# Mutating a nanobody against a Clostridium phosphotransferase IIB subunit

The target was the lactose/cellobiose-specific IIB subunit of a Clostridium phosphotransferase system, the machinery bacteria use to import and phosphorylate sugars. The site lay along a helix and the loop and strand that follow it, and the binder was a 122-residue nanobody.

Target sequence: MKIVLVCLNGMSTGDLVNKMNKISIEKNLDLDITGVGYTDIVKEIDGASVILLGPQVKHYIRKVREMAEPKEIPVQIIDHITYGMRNADKVIDLALNIAKK

Starting nanobody: QVQLQESGGGLVQAGGSLRLSCAAAGRVSELRWMGWFRQAPGKEREFVGTMMRENGIKYYADSVKGRFIISRDNAKNTVYLQMNSLKPEDTAVYYCAAGLKSSRGIERNTYWGQGTQVTVSS

A model of the two together, with the target as the first chain:
């Protein structure tokens, strides 16, 4: 399952993405977690099961949904506390719940 | 999509060392990570360690930190597990695992080797 994590720049998502991939590997969840900036979403959207926006890019949600809707890809914002704490377990749970429908 | 071949298992005394190898073949350009898991008799398979392909970052289970070292030879698409200061509780079948990038029409991204036995005698 492919999870696309969108932030303002690659540095702010790198730690969270690394933690999520670590958890996925350790728990054998078979997840592909990829972090991108807003302008690079088009490179990663194909095959994505879910798109998650960091709170710093929440203002792009309508534009991201316009890209994702034709492909039936759900889009949600990660809450500020979960993102700020780098709570990778909660972000994975959010992604799995959204991808189910 | 990718085939994994482990080697280097065997019998060793407690305090000794072994080096495991895992060579990847097939769609190796799509590798995201390569790593190691192990399964002792009567136990669930557990994570040992992994190395991310792009940035070389390594992760280890707490039980092996400081004793096990993952390294790679990118020219051979091979990952190694150097196991030092071995203990009887390290006895297990060791499995190489690899994750590929997700792509259209591919349902499984994680691939497994056949396993190699490591036995640590007291």
């Amino acid at each position: 399952m492919k999870i696309v994590l969108v932030c303002l720049n690659g540095m702010s998502t790198g730690d969270l993405v690394n933690k999520m991939n670590k958890i996925s590997i350790e728990k054998n969840l078979d997840l592909d977690i990829t972090g991108v900036g807003y302008t690079d979403i088009v490179k990663e959207i194909d095959g994505a099961s879910v798109i998650l926006l960091g709170p710093q890019v929440k203002h792009y949600i309508r534009k991201v949904r316009e890209m994702a809707e034709p492909k039936e890809i759900p889009v949600q914002i990660i809450d500020h506390i979960t993102y700020g704490m780098r709570n990778a377990d909660k972000v994975i749970d959010l992604a799995l719940n959204i991808a189910k429908k | 999509q990718v085939q994994l071949q482990e080697s280097g298992g065997g019998l060793v005394q407690a305090g000794g060392s072994l080096r495991l190898s895992c060579a990847a073949a097939g769609r190796v350009s799509e590798l995201r990570w390569m790593g190691w898991f192990r399964q002792a008799p009567g136990k669930e398979r557990e994570f040992v360690g992994t190395m991310m392909r792009e940035n070389g970052i390594k992760y280890y289970a707490d039980s092996v930190k400081g004793r096990f070292i993952i390294s790679r030879d990118n020219a051979k698409n091979t990952v190694y597990l150097q196991m030092n200061s071995l203990k009887p509780e390290d006895t297990a079948v060791y499995y190489c695992a690899a994750g590929l990038k997700s792509s259209r029409g591919i349902e499984r991204n994680t691939y497994w080797g056949q396993g190699t036995q490591v036995t640590v005698s007291s």

Every structure here was computed, and every binding outcome was judged from those models rather than measured. Numbering runs sequentially along each chain, without an antibody numbering scheme.

In the starting model, the nanobody's W33, F47, T50 and M52 gathered around target I25 on the helix, with Y59 against target K22. Nanobody R32 formed a salt bridge with target D32, while CDR3 hydrogen-bonded to target D30 and D32. This design was the first running best.

## R108V

The nanobody with R108V was predicted to be a far weaker binder than the running best. R108, in CDR3, had only grazed target D30, yet with valine the model could not place the nanobody reliably. The arginine may have offered a favorable charge near that aspartate, or supported the loop's shape.

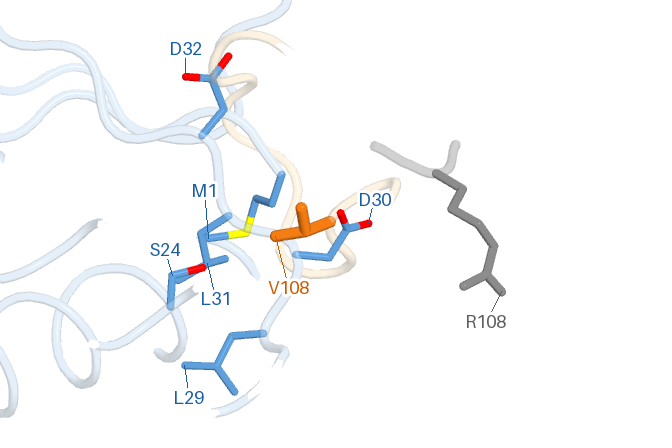
R108V overlaid on the earlier pose near target D30 and D32, with the old side chain gray, the new one orange and target residues blue. These views use one predicted model apiece and draw its polar contacts as dashes; a bond that most other predictions lack is treated as absent in the text.

## W33I

For W33I, the predicted call was weakened binding. The CDR1 tryptophan had rested against target I25, and the isoleucine variant had no dependable docking position. Isoleucine is hydrophobic too, but it probably cannot replace the broad face of an indole ring.

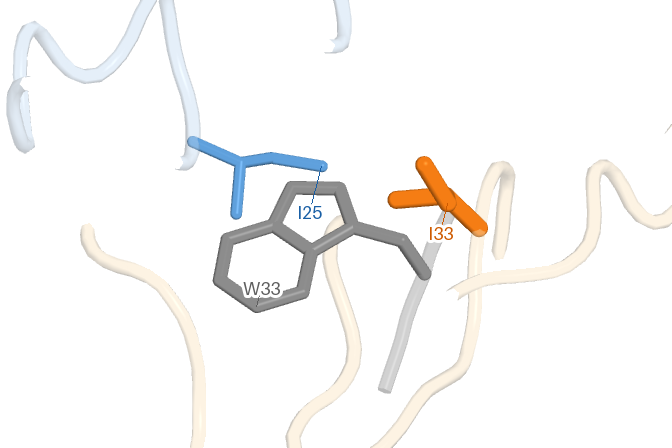
W33I beside target I25.

## R32N

The R32N change seemed to hurt predicted binding badly. This CDR1 arginine had lain against target D32, formed a salt bridge with it, and hydrogen-bonded to target N21 and the L31 backbone. With asparagine, no convincing complex emerged. A short, neutral amide presumably lacked the reach and charge to tie those groups together.

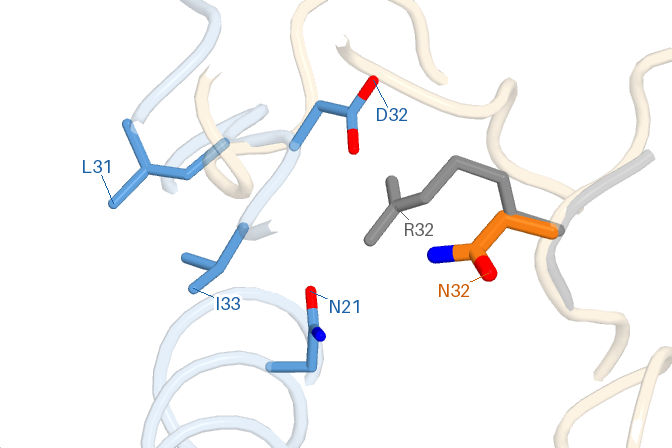
R32N overlaid on the earlier pose, with target N21, L31, D32 and I33.

## K101L

As a variant of the running best, K101L was expected to bind far more weakly. The CDR3 lysine had made only marginal contact with target D32, but leucine left the binding mode uncertain. As with R108V, a positive charge near an aspartate was removed, so electrostatics may have mattered more than direct contact.

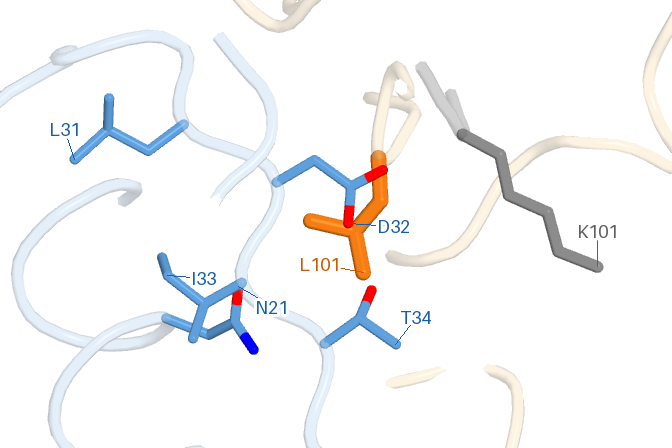
K101L overlaid on the earlier pose, near target D32, I33 and T34.

## I57S/R104K

The nanobody carrying I57S/R104K was a much weaker predicted binder than the running best. I57 in CDR2 had just brushed target N18, and R104 in CDR3 had just brushed target D46. The double mutant could not be docked with confidence. Those faint contacts do not explain the drop, and neither mutation can be blamed individually.

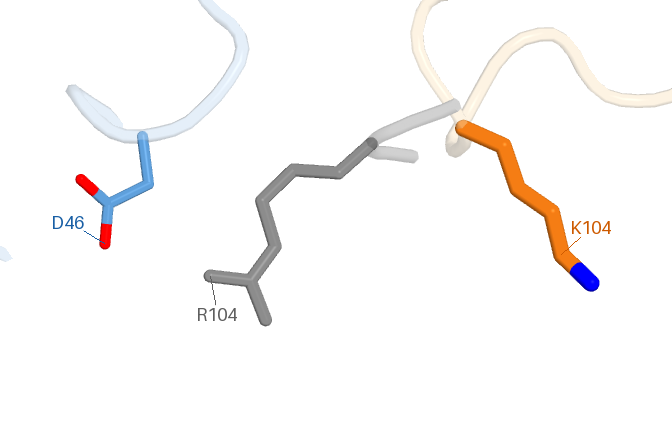
R104K beside target D46.

## W33L

With W33L, the computed verdict was greatly weakened binding. The tryptophan's contact with target I25 again gave way to an unreliable model. Both leucine and isoleucine fell short here, which suggests that the position needed size or aromatic shape as well as hydrophobicity.

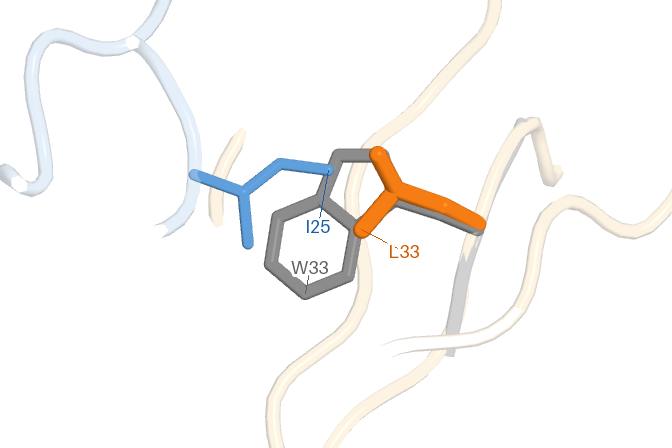
W33L overlaid on the earlier pose, next to target I25.

## T50K

T50K appeared to do serious harm to predicted binding. The compact CDR2 threonine had sat against target I25, and the lysine variant found no settled placement. A long, charged side chain would probably be crowded and poorly hydrated in this largely hydrophobic cluster.

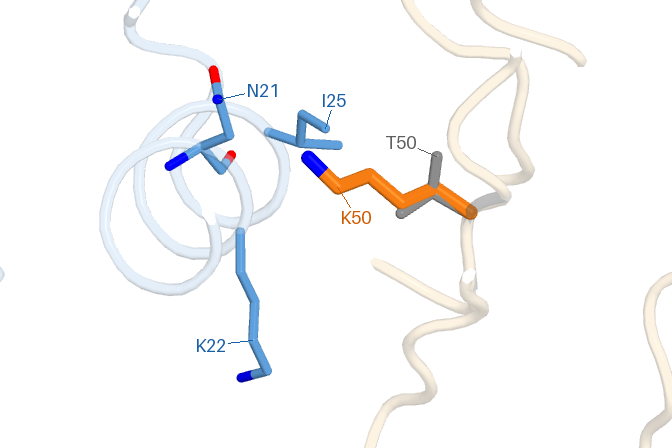
T50K overlaid on the earlier pose, with target N21, K22 and I25.

## I57P

Against the running best, I57P was modelled as a far weaker binder. The isoleucine had scarcely reached target N18, and the proline variant gave no trustworthy complex. The contacts offer little explanation, though I57 may have helped hold CDR2 in shape, a job proline's constrained backbone could disrupt.

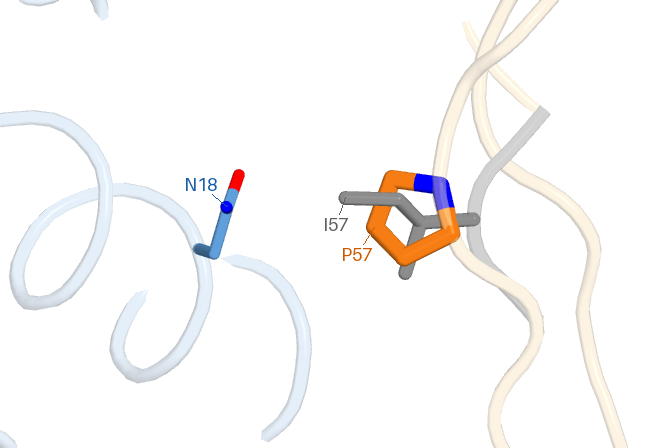
I57P overlaid on the earlier pose, near target N18.

## S103H

The nanobody with S103H was predicted to bind more strongly and became the running best. Neither serine nor histidine at this CDR3 position made a consistent contact with the target, so the contacts do not account for the gain. An effect on loop conformation is one possibility.

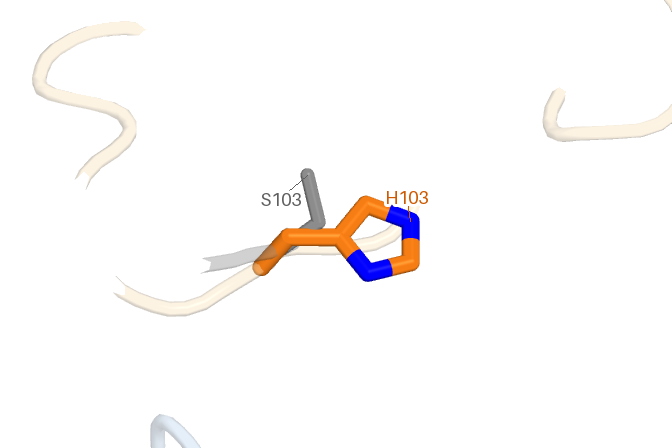
S103H, with no target residue close enough to be drawn.

## R32F

For R32F, made on the S103H background, the prediction was weakened binding. Phenylalanine lay against target N21, but the arginine's salt bridge to target D32 and hydrogen bonds to target N21 and the L31 backbone were gone. Together with R32N, this suggests that neither polarity nor bulk alone could replace a long, positively charged hydrogen-bond donor.

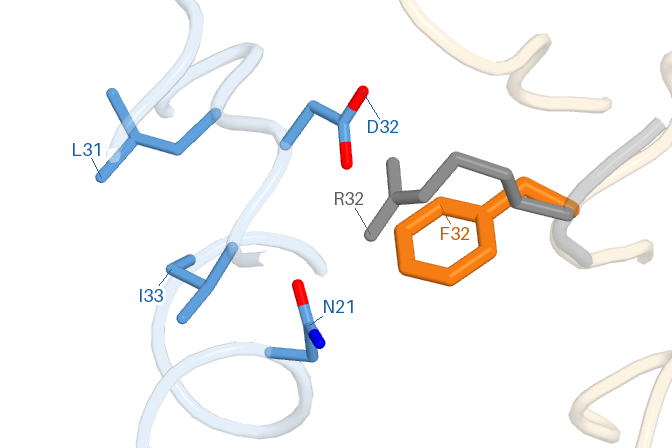
R32F with target N21, L31, D32 and I33.

## M52F

The M52F change looked very damaging to predicted binding. The CDR2 methionine had touched target I25, whereas the phenylalanine variant could not be positioned reliably. Methionine can bend to fit against a helix, and a rigid ring may have been too awkward for the space.

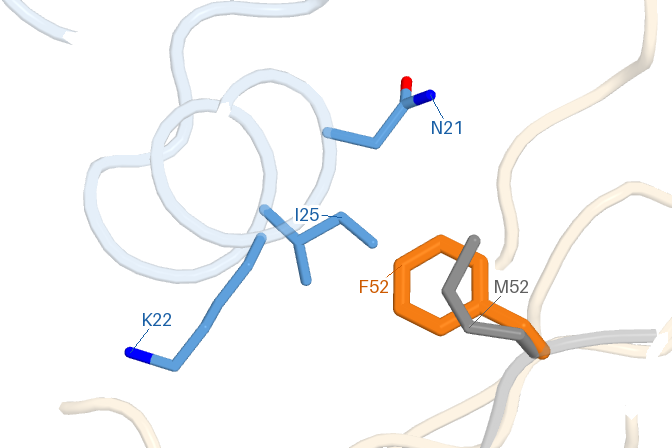
M52F overlaid on the earlier pose, with target N21, K22 and I25.

## T50N/I57F

As a variant of the running best, T50N/I57F was computed to bind far more weakly. In CDR2, T50 had contacted target I25 and I57 had skimmed target N18, but the pair of replacements left no credible binding mode. Asparagine, like lysine, may be too polar beside I25. However, every variant that replaced I57 also fared badly, so either mutation could have been responsible.

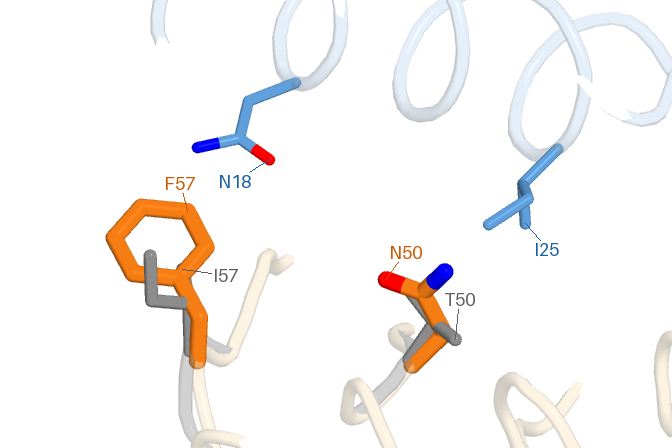
T50N/I57F overlaid on the earlier pose, with target N18 and I25.

## Y59W/S102G

The nanobody with Y59W/S102G was a stronger predicted binder and took over as the running best, keeping S103H. In CDR2, tyrosine had touched only target K22, while tryptophan spread across target N18, N21 and K22. In CDR3, glycine kept the backbone hydrogen bond to target D32 but gave up serine's side-chain hydrogen bond to it and its packing against target K2 and D32. Nanobody M52 also lost contact with target I25.

Wider coverage of the helix by the indole is a plausible reason for the gain, but the two mutations were not tested separately.

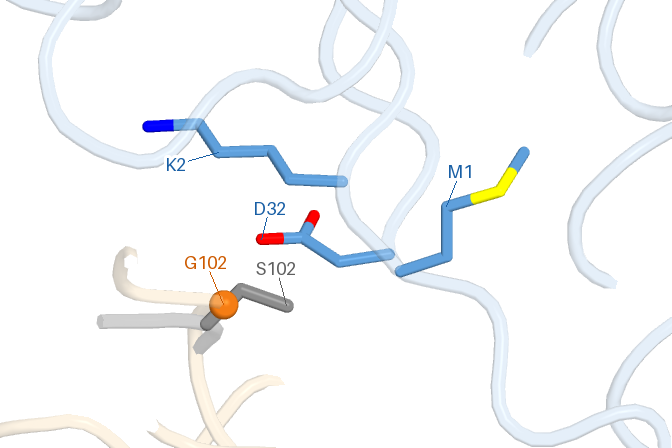
S102G with target M1, K2 and D32.

## I106K

For I106K, the predicted call was improved binding, and it was carried forward into the running best. Neither residue at this CDR3 position held a lasting contact with the target. Elsewhere in the loop, however, H103 now rested on target G47, and N109 gained packing against target D30 and a hydrogen bond to its backbone. Replacing a hydrophobic side chain with a readily hydrated one may have let the loop settle closer to the target.

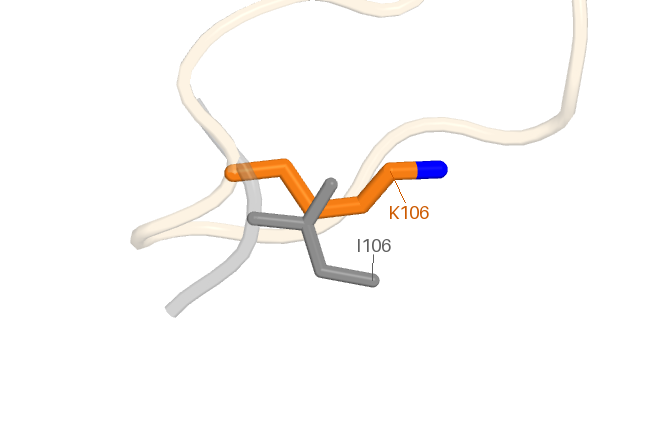
I106K, with no target residue near enough to be shown.

## G102A

The G102A change seemed to make little difference to predicted binding, so the running best kept glycine. Alanine preserved the backbone hydrogen bond to target D32 and added packing against target M1, K2 and D32. Meanwhile, the contacts that H103 and N109 had just gained disappeared. The extra methyl group may simply have traded one set of contacts for another.

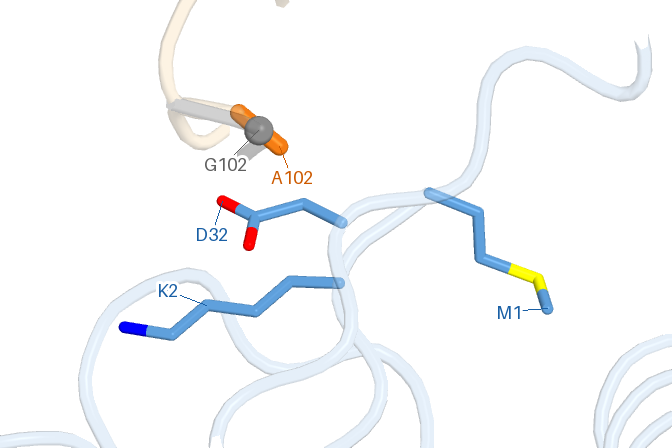
G102A with target M1, K2 and D32.

## W59Y/H103S

Relative to the running best, W59Y/H103S was predicted to be a weaker binder and was not kept. W59 had by then covered target N21, K22, I25 and E26, while tyrosine reached only K22. H103 had lain against target G47, which serine hardly touched. Both reversions shrank the contact surface, consistent with the earlier gains, though their shares of the loss cannot be separated.

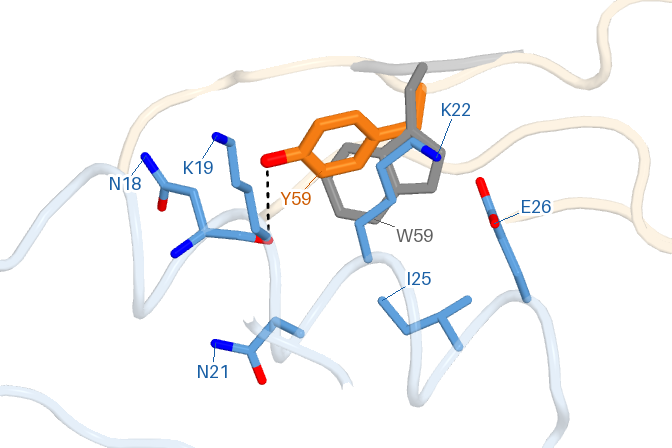
W59Y beside target N18, K19, N21, K22, I25 and E26.

## The overall best design

The best design carried Y59W/S102G/S103H/I106K. It was predicted to bind far better than the starting nanobody, although its modelled interface was only moderately confident.

Final nanobody: QVQLQESGGGLVQAGGSLRLSCAAAGRVSELRWMGWFRQAPGKEREFVGTMMRENGIKWYADSVKGRFIISRDNAKNTVYLQMNSLKPEDTAVYYCAAGLKGHRGKERNTYWGQGTQVTVSS

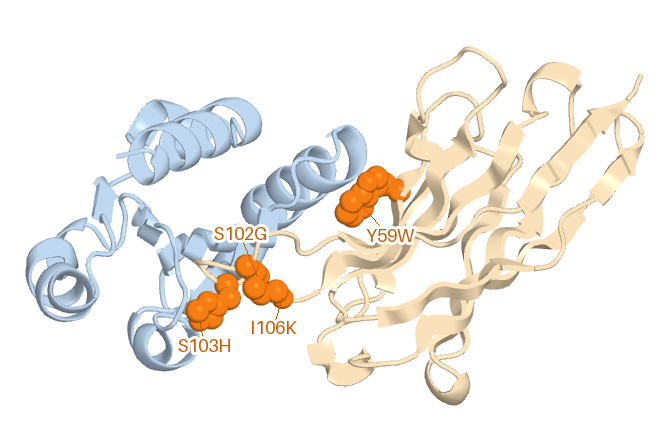
The final complex, with the target pale blue, the nanobody pale orange and the side chains that differ from the start as orange spheres.

## What this target wants from a binder

On the helix, the predictions favored a snug, largely hydrophobic surround for target I25, supplied by nanobody W33, F37, F47, T50 and W59. They preferred a large aromatic at 33, compact threonine at 50 and flexible methionine at 52, which ended up against target N21. Tryptophan at 59 covered more of the helix than tyrosine, though its benefit was never isolated.

Along the loop and strand, they favored polar partners. Nanobody R32 linked target N21, L31 and D32, while N109 and T110 hydrogen-bonded to target D30. Position 102 bound target D32 through its backbone, with glycine and alanine doing about equally well. Histidine was preferred over serine at 103, and lysine over isoleucine at 106. In the final model, nanobody R104 also hydrogen-bonded to the backbones of target G47 and K71.

The predictions argued against replacing the binder's R32, shrinking W33, putting lysine at 50 or phenylalanine at 52, and swapping K101 or R108 for hydrophobic residues. They also favored leaving I57 alone: like K101 and R108, it made very little contact, yet every variant that changed it was predicted to bind far worse.